# Nanobody mutants against a malonyl-(acyl-carrier protein) O-methyltransferase

The target was malonyl-(acyl-carrier protein) O-methyltransferase from Bacillota.

Target sequence: MSTKAEQFDQLARHLFAPVYPVIARQFLEKSKISSGLCLDLGCGSGYLGLAIAELSDLKVSLVDSDPEMLAIARRNINDCQLQNRASILLADVHQIPLASGSVQLVVSRGSVFFWQDLPRAFREIYRVLAPGGMAFIGGGFGTSELKKQIDEEMRQRHPNWSEHLRENIGAAAPEKYRTVMAEAGIADYYIDHSPIGMWIVFEKNSAEAGSQKNI

Starting nanobody (VHH), numbered sequentially rather than by an antibody scheme: EVQLVESGGGLVQPGGSLRLSCAASGFSFRLYAMSWVRQAPGKGLEWVATIEGFFGNTYYVDSVKGRFTISRDNAKKSLYLQMNSLRAEDTAVYYCARVRIFRPNRPSGLYIDHRGQGTLVTVSS

All structures and binding changes were computed predictions, and none was measured.

## I101->A

Placed in the starting design, I101->A appeared unfavorable to predicted binding. In the binder's CDR3, I101 had rested against target P174 and I191, whereas the alanine mutant could not be placed on the target with confidence. A lone methyl group was probably too short to cover this nonpolar patch. The starting design remained the current lead.

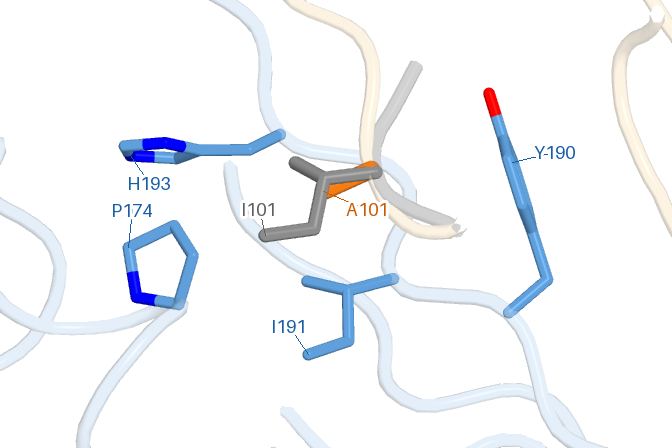
I101->A near target P174, Y190, I191 and H193, with the old side chain in gray, the new one in orange and target residues in blue. These views use one predicted model apiece and draw its polar contacts as dashes; the discussion ignores those that don't recur across predictions.

## Y32->R

Y32->R came out worse than the current lead in predicted binding. The CDR1 tyrosine had hydrogen-bonded to target D188 and to the backbone of A187 and Y189, while also lying against Y189. No reliable binding arrangement emerged with arginine. A positive charge might seem suited to D188, but a flexible side chain was likely a poor substitute for a rigid ring that both packed and positioned a hydroxyl. Y32 was kept.

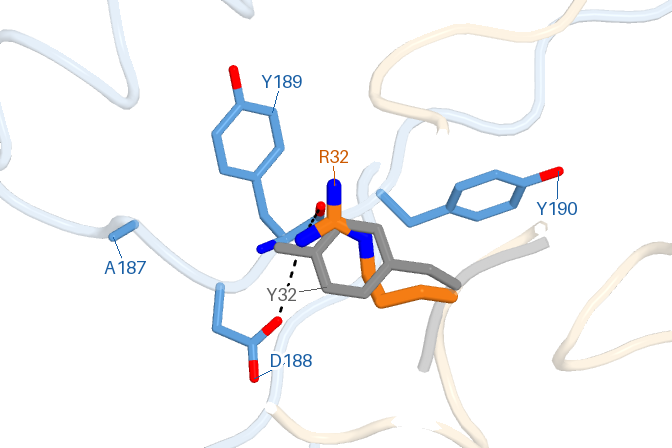
Y32->R beside target A187, D188, Y189 and Y190.

## F27->Y

With F27->Y, predicted binding went down. F27, in CDR1, had only grazed target D188, and the mutant's position on the target was uncertain. So marginal a contact did not explain the loss. The added hydroxyl may have disturbed the packing of the loop itself. The mutation was dropped.

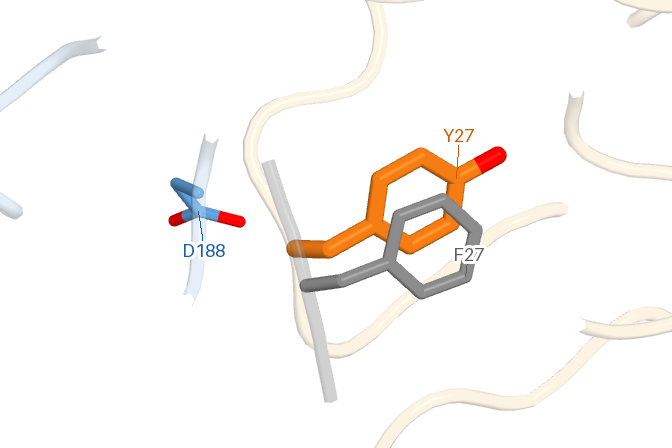
F27->Y shown with target D188.

## S28->N

Next came S28->N, which hurt modelled binding. S28 of CDR1 had fitted against target D188 and E203, hydrogen-bonding to D188 through its backbone and to E203 through its side chain. The asparagine mutant gave no dependable contacts to compare. Asparagine can also form hydrogen bonds, but its larger amide perhaps fitted less well beside these two acidic residues. Serine stayed.

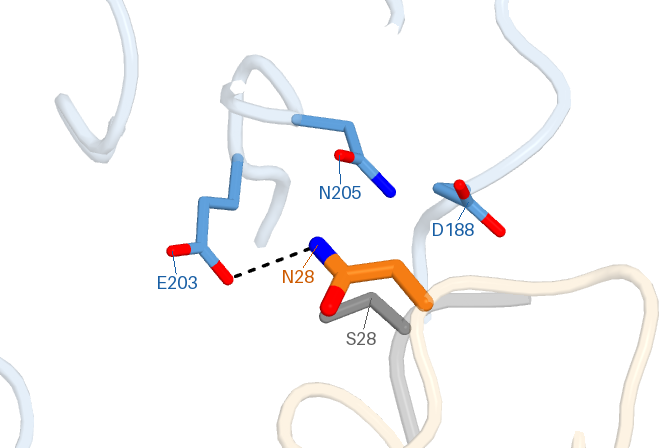
S28->N with target D188, E203 and N205.

## L31->K

Judged against the current lead, the L31->K mutant had a looser predicted hold on the target. The CDR1 leucine had nestled among target D188, Y189, Y190 and V201, but with lysine the binder had no well-defined placement. Despite the nearby aspartate, this largely aromatic and aliphatic surface probably made a charged group costly to bury. The lysine was not adopted.

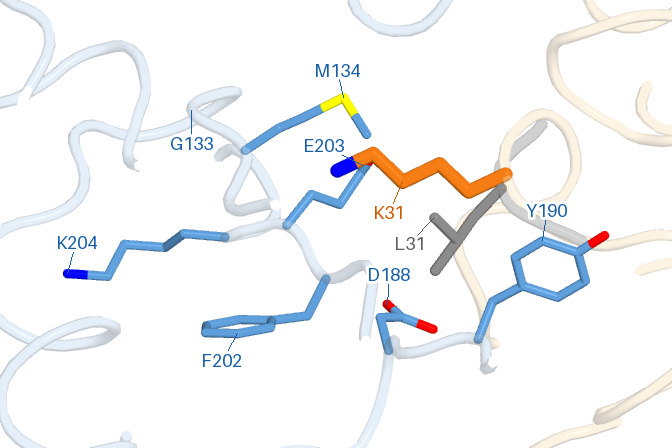
L31->K laid onto the earlier design's pose, with target G133, M134, D188, Y190, F202, E203 and K204.

## R100->N

In the current lead, R100->N seemed to work against predicted binding. R100 of CDR3 had hydrogen-bonded to the backbone of target A187 and Y189 and to the Y189 side chain, against which it also packed. Its own backbone paired with that of target I191. The mutant complex was too uncertain to interpret, though asparagine presumably lacked the reach for arginine's side-chain network. R100 was retained.

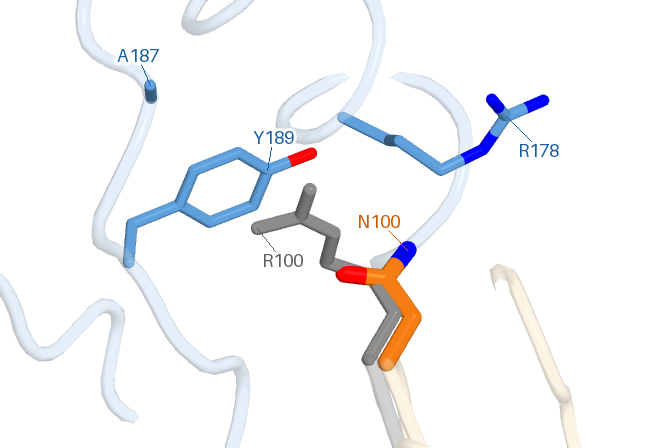
R100->N superimposed on the earlier design's pose, with target R178, A187 and Y189.

## R103->N

R103->N ranked far better than the current lead in predicted binding. The CDR3 arginine had only brushed target A171, P174 and H193, while asparagine settled against H193. A long, charged side chain with little to hold had given way to a compact, neutral one. This may have helped seat the loop, whose neighboring F102 paired with the target backbone, although the modest contact change did not fully explain so large a gain. This mutant became the current lead.

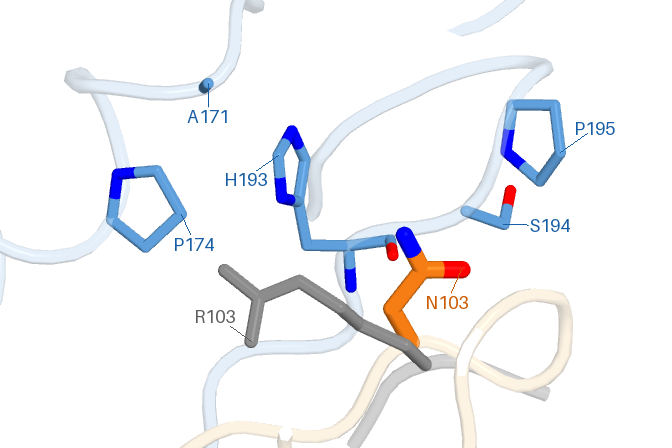
R103->N among target A171, P174, H193, S194 and P195.

## R100->D

Predicted binding fell sharply with R100->D. In the current lead, binder R100 still made its hydrogen bonds to target A187, Y189 and I191, but the aspartate mutant found no convincing fit. Aspartate is short, and its carboxylate cannot donate hydrogen bonds to backbone carbonyls. Its charge may also have been unwelcome near target D188. The mutation was discarded.

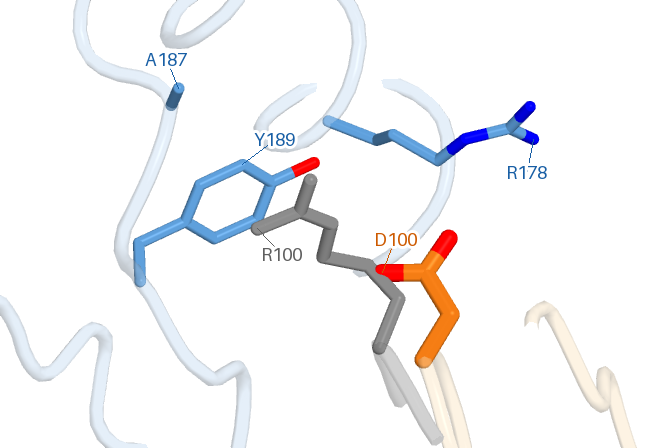
R100->D with target R178, A187 and Y189.

## L31->I

The next mutation, L31->I, helped modelled binding. Leucine at this CDR1 position had touched target D188, Y189, Y190 and V201, whereas isoleucine packed against Y189 and Y190. The gain therefore did not come from reaching more residues. Isoleucine stays nonpolar but branches closer to the backbone, which may have steadied the loop or better matched the tyrosines. It was carried forward with N103.

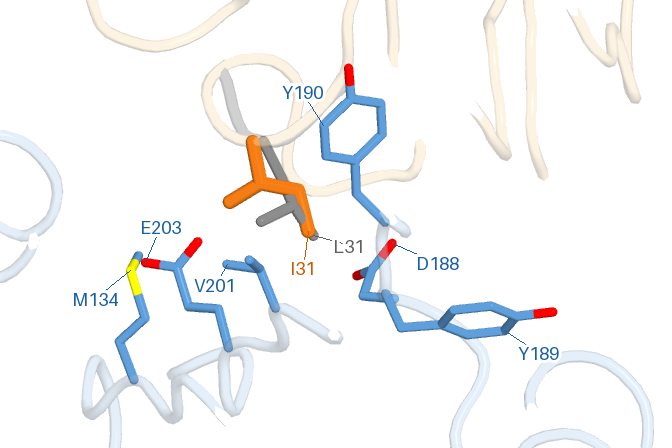
L31->I with target M134, D188, Y189, Y190, V201 and E203.

## I31->Y

Compared with the current lead, I31->Y was predicted to hold the target far more loosely. Binder I31 had lain against target Y189 and Y190, and no trustworthy arrangement was found for its replacement. An aromatic ring could in principle stack with those tyrosines, but it was probably too bulky here. Together with the lysine result, this suggested a site suited to medium-sized aliphatic side chains. I31 stayed.

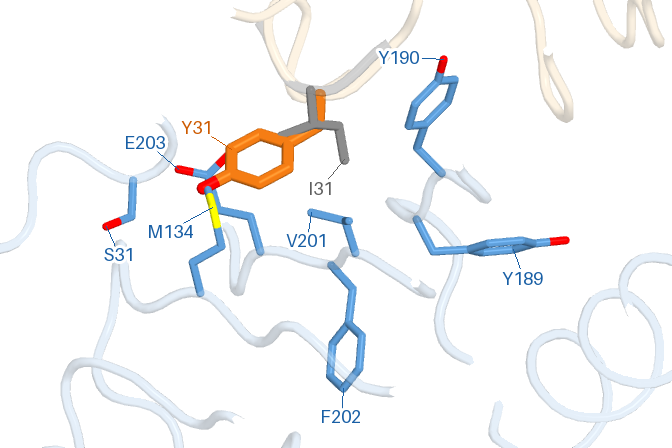
I31->Y laid onto the earlier design's pose, with target S31, M134, Y189, Y190, V201, F202 and E203.

## R30->W

R30->W appeared strongly unfavorable to predicted binding. In the current lead, R30 of CDR1 formed a salt bridge with target E203 and a hydrogen bond to the backbone of target S31. How the tryptophan mutant sat on the target was unresolved. A neutral indole cannot form that salt bridge, and its rigid bulk likely made the backbone harder to reach. Arginine was kept.

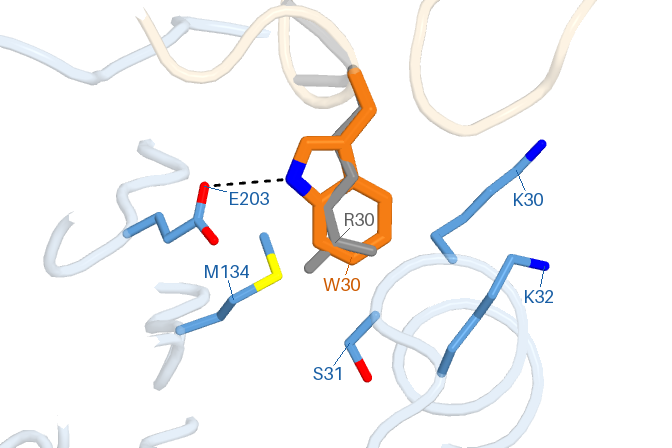
Binder R30->W with target K30, S31, K32, M134 and E203.

## R100->H

R100->H came out far worse than the current lead in computed binding. The CDR3 arginine had reached along target Y189 to the backbone of A187 and Y189, while the histidine mutant could not be positioned reliably. Histidine can donate a hydrogen bond, but it is shorter and mostly uncharged, so it probably could not span the same partners. The current lead was unchanged.

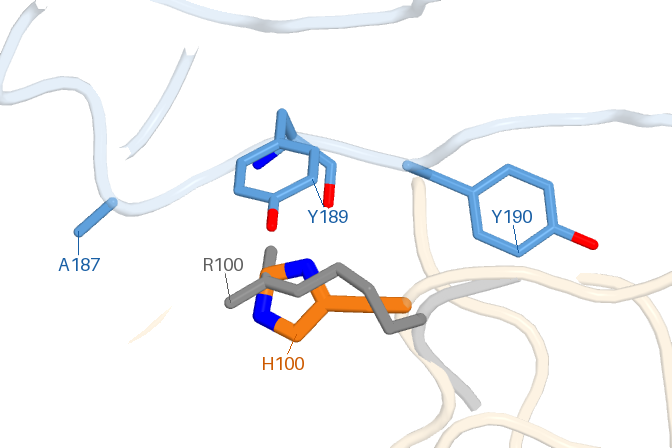
R100->H beside target A187, Y189 and Y190.

## R100->S

With R100->S, predicted binding dropped steeply. The binder arginine's contacts with target A187, Y189 and I191 gave way to an uncertain complex. Serine could in principle keep the backbone pairing with I191, so the loss pointed to the side chain. Asparagine, aspartate, histidine and serine had all fallen short, consistent with a need for arginine's length and hydrogen-bond donors. R100 remained.

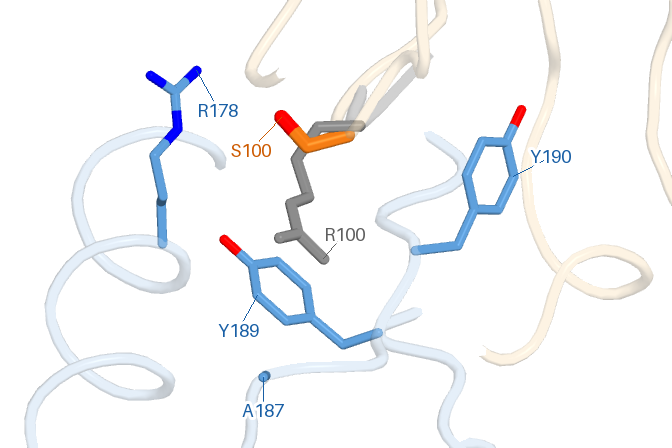
R100->S with target R178, A187, Y189 and Y190.

## F54->W

Then came F54->W, which badly hurt modelled binding. In CDR2, both phenylalanine and tryptophan packed against target K30, M134 and V201, so the contacts did not explain the result. The larger ring may have reached the same partners only by straining the loop or shifting the rest of the binder. F54 was retained.

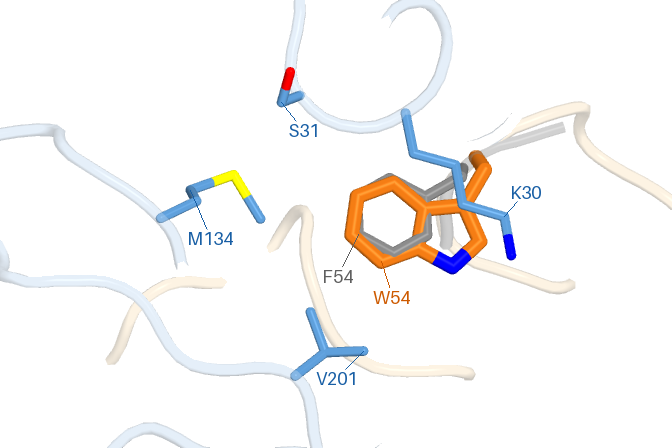
F54->W with target K30, S31, M134 and V201.

## F55->G

Judged against the current lead, the F55->G mutant had a firmer predicted hold. F55 of CDR2 had leaned on target E29 and K30, whereas glycine made no consistent target contact. Losing contacts did not itself explain a gain. The nonpolar ring may have been a poor match for those charged residues, or glycine may have eased the turn beside binder F54. The mutation was kept.

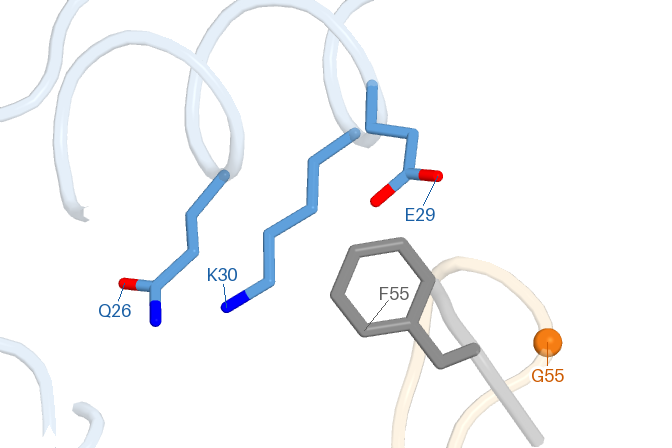
F55->G near target Q26, E29 and K30.

## L31->I + F55->G + R103->N

The best design overall carried L31->I + F55->G + R103->N. Its predicted binding was far better than that of the starting design, and its interface was modelled with confidence.

Final sequence: EVQLVESGGGLVQPGGSLRLSCAASGFSFRIYAMSWVRQAPGKGLEWVATIEGFGGNTYYVDSVKGRFTISRDNAKKSLYLQMNSLRAEDTAVYYCARVRIFNPNRPSGLYIDHRGQGTLVTVSS

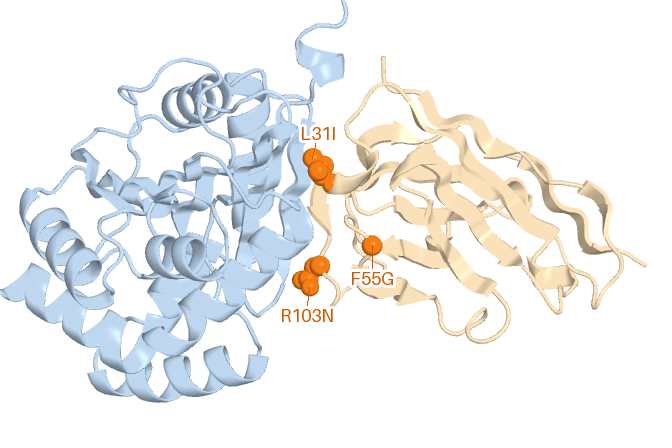
The whole final complex, with the target in pale blue, the binder in pale orange and the changes L31->I + F55->G + R103->N as orange spheres.

## What this target wanted from a binder

The predictions favored a CDR3 running along the target strand from Y189 to H193, with binder R100 and F102 pairing with its backbone. Position 100 did best as arginine, which also reached target A187 and Y189. Position 101 favored nonpolar bulk against target P174 and I191, and position 103 favored compact asparagine beside target H193.

In CDR1, the preferred residues were a small serine at 28 near target D188, arginine at 30 opposite target E203, isoleucine at 31 on target Y189 and Y190, and tyrosine at 32 for both packing and hydrogen bonding. In CDR2, phenylalanine at 54 suited target K30, M134 and V201, with glycine preferred to a second ring at 55.

The predictions argued against shortening binder R100 or I101, introducing a positive charge at 31 or 32, and trading the salt bridge at 30 for an aromatic ring. They also disfavored the larger side chains tried at 27, 28, 31 and 54.